Client: My target is the S subunit of a restriction endonuclease from Lactobacillales, or possibly one domain of it. Where does my 67-residue minibinder sit?

Target: MVGTMAKIDDSVKKKVPELRFPGFTDDWEERKLTDVTYSYSGLTYSPTDVQDKGTFVLRSSNVKNDQLIDADNVYVNPDVVNSNNVKVGDVIVVVRNGSRSLIGKHAIVTKEMPHTVIGAFMSAFRGENGDYINALLSTNNFQKEVHKSLGATINQITGKDFSMMNFLTPKLEEQNKIGSFFKQLDNTIALHQCKLDLLKEQKKRISTKNVCISKGDFL

Starting binder: MSKESVMKKVNEYVKLAKEFAENGFTKEEQFEKEVKLRREIKRDLLEMLQKGIKIDLEEFAKKLLKI

Predicted structure:
């Protein structure tokens, strides 16, 4: 019997609106974050190791709006460095901070950064799927898992906490295709934002030049 | 969030991007609209990803990335 029961079940699945697109045949599987990517911890150093030059240590101040930035840069004596140099595709994440709202912010390493490590309050995710992991960490699902791990009083996420986070996950080939798509979309957004910023700066520079001609004499 | 609603935003973006490319001198407001639409599309696609919805990224890439 193309049973009423089977049609009802199939009809309910088929009527789950707009959830099935052609082109992908494999079902996604729920997987632990720590089974999808490799994580490593940052360098522990003392204040006396800090120098004007040396190994660059990425900290929470270097992560803003899902990007690496230069802010309050810290360098340490290379002789105390016993942790991995960052690699292109590493996703850097804040795992400990006095401000709980900053935990979970992240950025991907997009260019080679010699003599650069992550700090003790950071973790990194490493693998061939960095662009996918970067996109995953931008989802509300990841942010919810971070908040669940922190509870009421904890200001730190551990490697065990990451192993307790589960996400529906495709096979690696699809992960990389998804990652590449969002990487390219992000690059396009950044380019158009840069053009917009340049237009705004040109308008500001023209207006300042017409009004502040005498200031140019001092500088 | 439906495929149709996201594709409608993608088609609007493509139309704006064509006008932008043809003009070459697009107003600040048009740049702001394009950036906003791309961010909204990104957010919508990430939400679908969170729900485990299989997405044909080739279809979206052809329209959004000019590949």

Consultant: On a largely helical surface bordered by loops. Every structure and outcome here is a computed prediction, untested by experiment.

Client: Where does the binder variant L46M+E47T land relative to the start?

Consultant: Above it in predicted binding. Both swaps lie in helix 2. L46 touches target A135 and F182, while the flexible M46 also reaches Y132, L136 and T139. E47 has no steady partner, but T47 hydrogen-bonds to the target's N140 backbone. The pose shifts too, so neither swap earns sole credit. This becomes the working design.

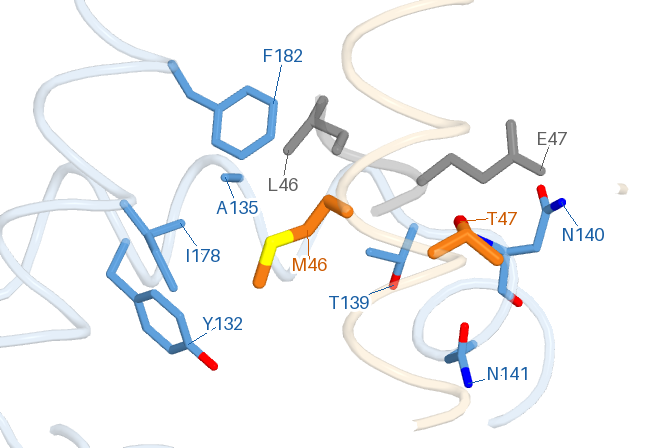
L46M+E47T near target A135, N140 and F182, with old side chains gray, new ones orange and target residues blue. Throughout, dashed lines are the polar contacts of just the one model drawn; the text follows the consensus of the predictions, so the two can differ.

Client: Does K42Y+L49Y hold the target more tightly?

Consultant: Seemingly not; its predicted grip loosens sharply. In helix 2, Y42 trades a salt bridge with target D186 for a hydrogen bond and wider packing. Y49 keeps the leucine's contacts with target W28 and I178 and hydrogen-bonds to E174. The lost charge pairing may outweigh these gains.

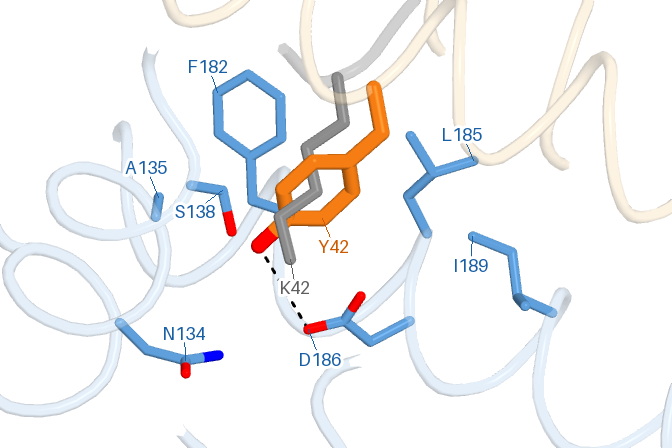
K42Y beside target F182, L185 and D186.

Client: What does L57A+K66I do to affinity?

Consultant: Lowers it, by prediction. In helix 3, L57 touches target L19, and A57 adds R20 and F21. Position 66, in the tail, has no steady contact either way. Binder R39 loses its bonds to target N65 and D66, which may contribute.

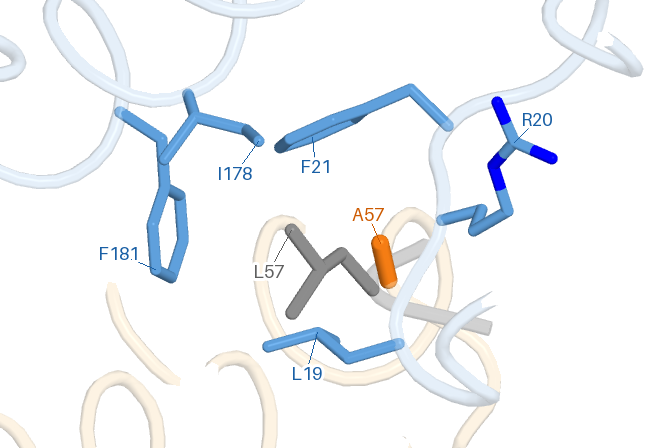
L57A near target L19, R20 and F21.

Client: Does R39E+G52F make a weaker binder?

Consultant: Yes, far weaker as modelled, with no reliable pose to inspect. R39, in helix 2, pairs with target D66, which glutamate would probably repel. Loop residue G52 only grazes target L168, and phenylalanine may not suit that turn.

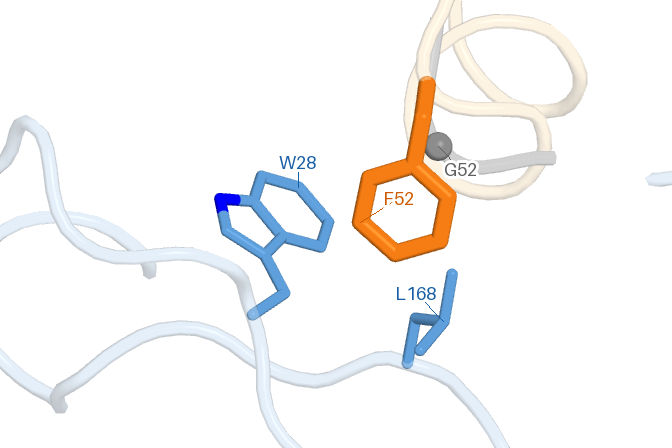
G52F, overlaid on the earlier design's pose, near target W28 and L168.

Client: Should I expect M46D+A61L to leave binding intact?

Consultant: Expect a large change for the worse, and a pose too uncertain to read. Aspartate would put a charge in M46's mostly hydrophobic pocket. A61, in helix 3, rests against target F181, where leucine might be crowded.

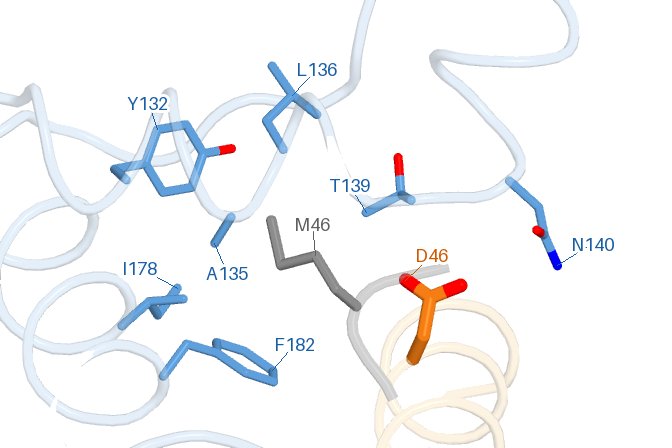
M46D with target Y132, L136 and F182.

Client: Is F20L+L65F tighter or looser than the working design?

Consultant: Tighter, in the prediction. In helix 1, F20 just brushes target K195, and L20 has no steady contact. In the tail, F65 keeps the leucine's contacts with target F181 and Q184 and adds L185. Binder L57 and F60 also settle against F181, so a fuller hydrophobic cluster may explain the gain. Both swaps join the working design.

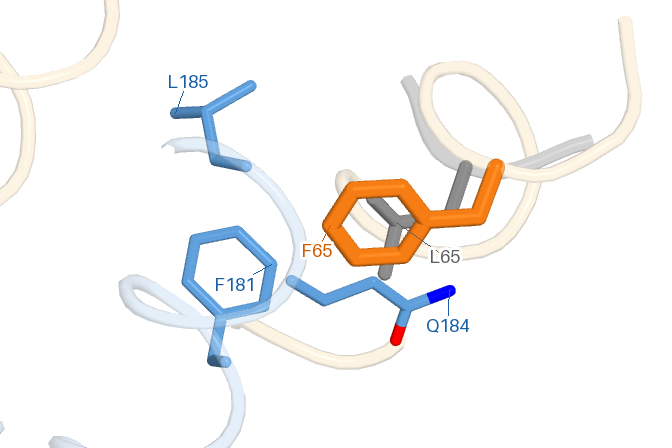
L65F beside target F181, Q184 and L185.

Client: Where does E32T+A61L land?

Consultant: Far below the working design in predicted binding. In helix 2, T32 loses the glutamate's salt bridge to target K200 and most of its contact with L196. L61 still touches target F181, but binder F60 and F65 no longer do, which suggests crowding.

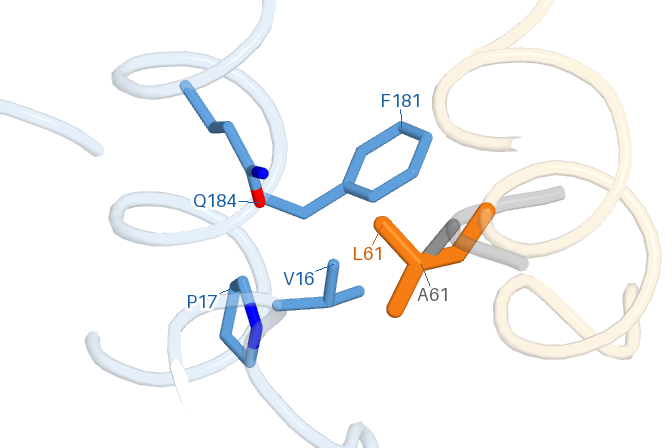
A61L near target F181 and Q184.

Client: Does F60R+K62E hold on more tightly?

Consultant: Seemingly not; the modelled grip is much looser. In helix 3, F60 lies against target F181, whereas R60 hardly reaches it, plausibly weakening the hydrophobic cluster. Neither K62 nor E62 contacts the target steadily.

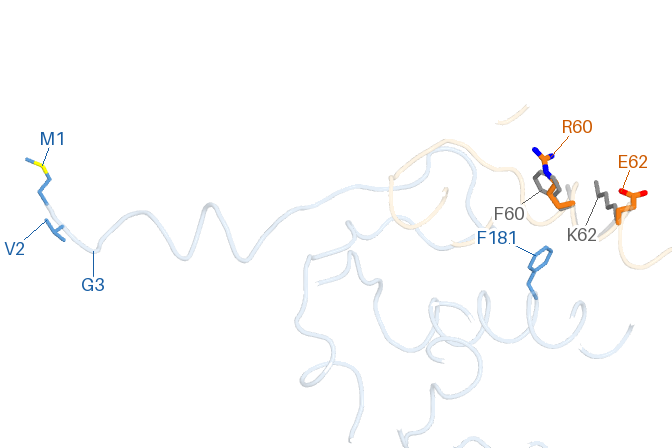
F60R+K62E with target M1, V2 and F181.

Client: What does M46F+E58D do to affinity?

Consultant: Lowers the predicted affinity greatly. F46 touches the same target residues as methionine, so contacts alone reveal no problem there, though a rigid ring may fit less well. In helix 3, the shorter D58 loses the glutamate's contact with target F21.

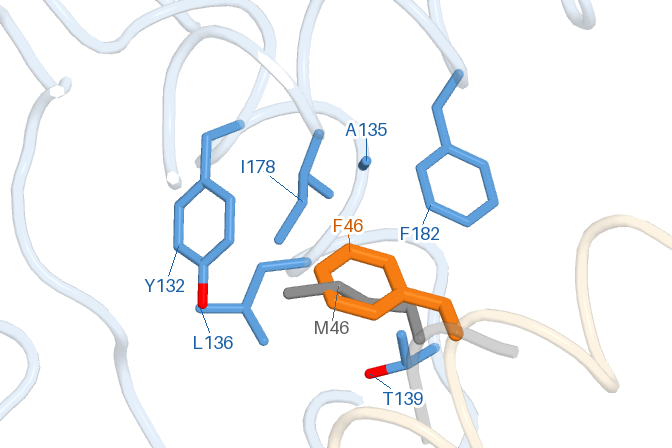
M46F among target Y132, L136 and F182.

Client: Does D56S+E58Q weaken binding?

Consultant: No, predicted binding is essentially unchanged. Loop residue S56 keeps the aspartate's backbone bond to target L19 and adds bonds to E18. Q58 touches target P22 instead of F21, and binder F60 leaves F181. Gains and losses may cancel, and the working design stays.

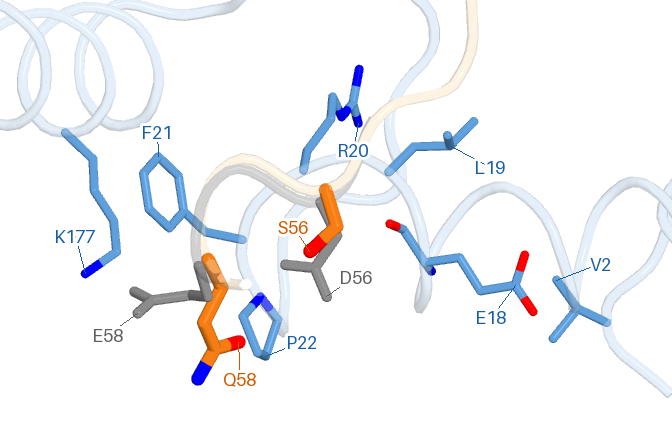
D56S+E58Q near target E18, L19, F21 and P22.

Client: Should I expect R39K+L57A to change binding?

Consultant: Yes, expect it to be much worse. Though still positive, K39 loses the arginine's contacts with target N65 and D66 and only skims I189, so charge alone may not suffice. A57 keeps target F21 but gives up the leucine's contact with F181.

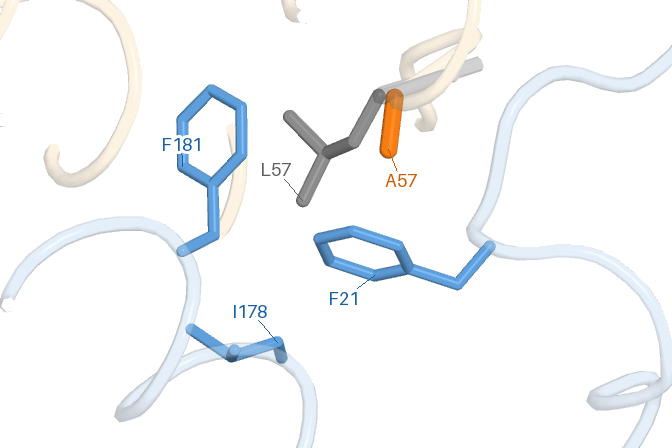
L57A beside target F21 and F181.

Client: Is K54D+F65S tighter or looser?

Consultant: Looser, as computed. Loop residue K54 scarcely meets target E18 and L19. D54 hydrogen-bonds to the L19 backbone but sits near the like-charged E18. Small, polar S65 loses the phenylalanine's packing against target F181, Q184 and L185, a plausible cost.

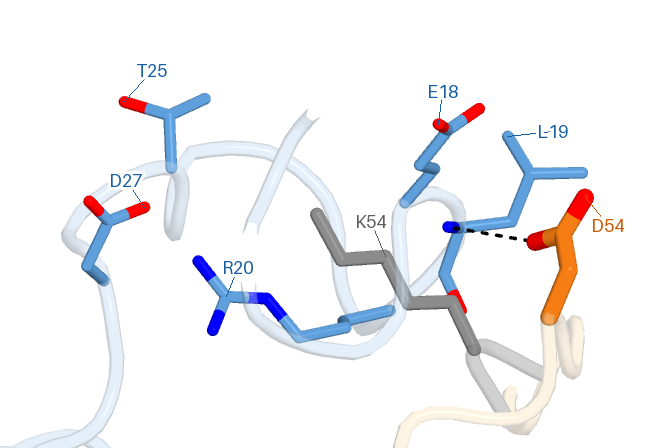
K54D near target E18, L19 and R20.

Client: Where does R39E+D56A land?

Consultant: Far lower in predicted binding. E39 loses target N65 and the D66 salt bridge, and A56 loses the backbone bond to target L19. Every replacement of R39 so far accompanies a large drop, though always with a second swap.

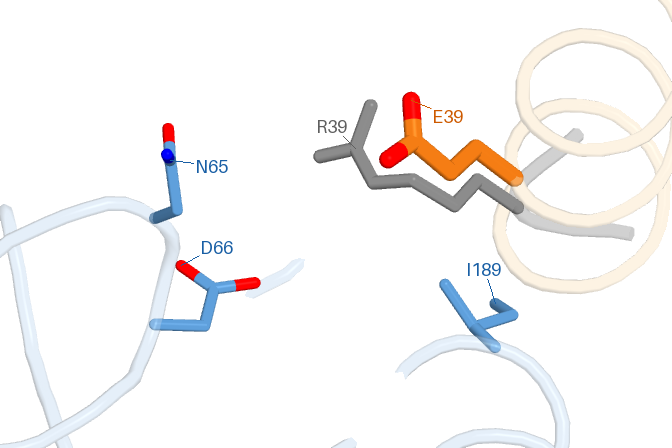
R39E with target N65, D66 and I189.

Client: Does L49W+I55W grip more tightly?

Consultant: Seemingly not; the predicted grip is far weaker. W49 spreads beyond target W28 and I178 onto residues lining M46's pocket. In the loop, W55 loses the isoleucine's backbone bond to target R20. The pose shifts and binder K42 parts from target D186, so the added bulk may displace the helix.

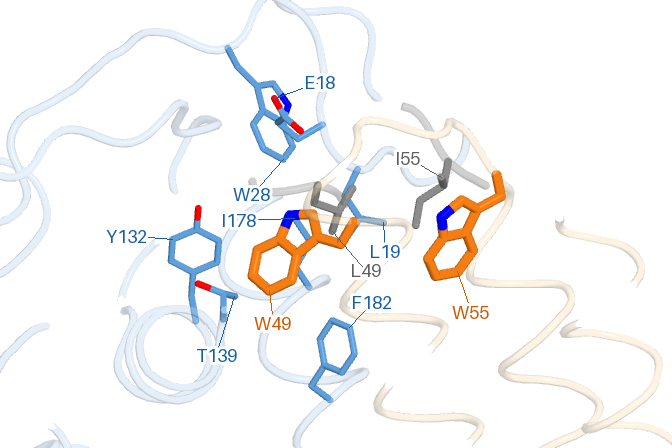
L49W+I55W near target L19, W28 and F182.

Client: What does F31L+K54D do to affinity?

Consultant: Raises it, by prediction. In helix 2, L31 keeps the phenylalanine's contacts with target H192, K195 and L196 but drops L199, while binder F25 gains H192. D54 bonds to the backbones of target E18 and L19, where lysine made little contact, despite E18's charge. Either swap could be responsible, and both carry forward. This also points to F65S as the likelier cost in K54D+F65S.

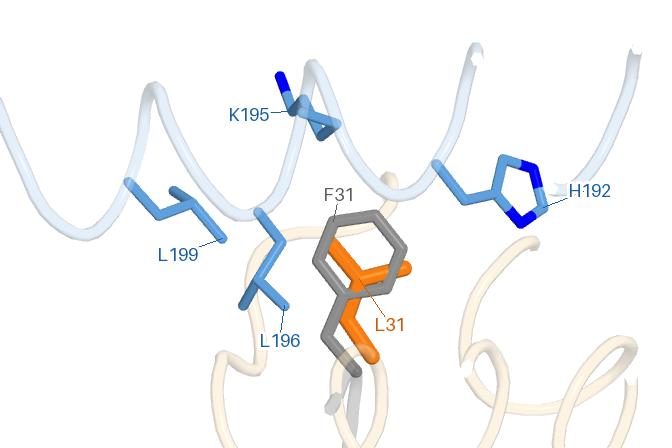
F31L beside target H192, K195, L196 and L199.

Client: Does M46V+T47S make a weaker binder?

Consultant: Yes, weaker as modelled. The short, branched V46 keeps target T139 and F182 and adds S138, but loses Y132, A135 and L136. S47 loses the threonine's bond to the target's N140 backbone. Both plausibly loosen this end of helix 2.

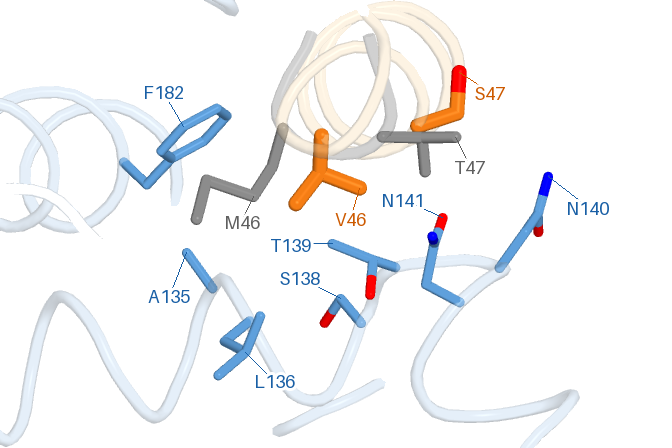
M46V+T47S near target L136, T139, N140 and F182.

Client: Which design comes out best overall?

Consultant: The one carrying F20L+F31L+L46M+E47T+K54D+L65F. It is predicted to bind far better than the start, with a confidently modelled interface.

Final binder: MSKESVMKKVNEYVKLAKELAENGFTKEEQLEKEVKLRREIKRDLMTMLQKGIDIDLEEFAKKLFKI

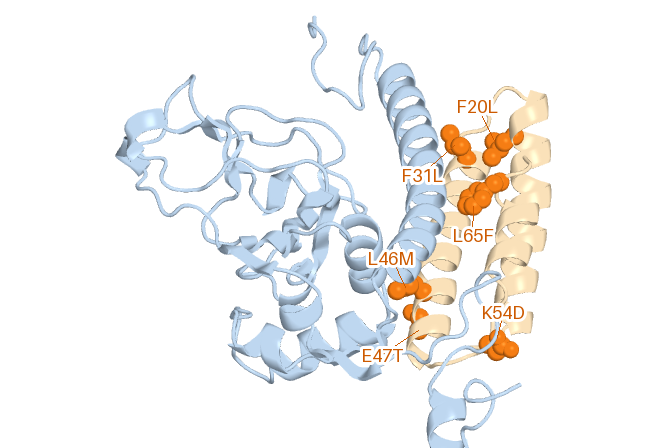
The final complex, with the target pale blue, the binder pale orange and side chains that differ from the start as orange spheres.

Client: So what does this target want from a binder?

Consultant: The predictions favor hydrophobic packing flanked by polar anchors, although paired swaps make each preference an inference. On helix 2, they favor flexible M46 in the pocket by target Y132, L136 and F182, T47 against the N140 backbone, and leucines at 31 and 49. Binder E32 and K42 supply opposite charges to target K200 and D186, and R39 reaches target N65 and I189.

Around target F181, they favor hydrophobic L57, F60 and F65, with a small A61 among them. The binder's loop at 54 to 56 does best keeping its hydrogen bonds to the target backbone from E18 to R20.

They disfavor a charged, branched or aromatic residue at 46, extra bulk at 49, 55 or 61, polar replacements around target F181, and giving up E32, R39 or K42, even where the variant touches more of the target.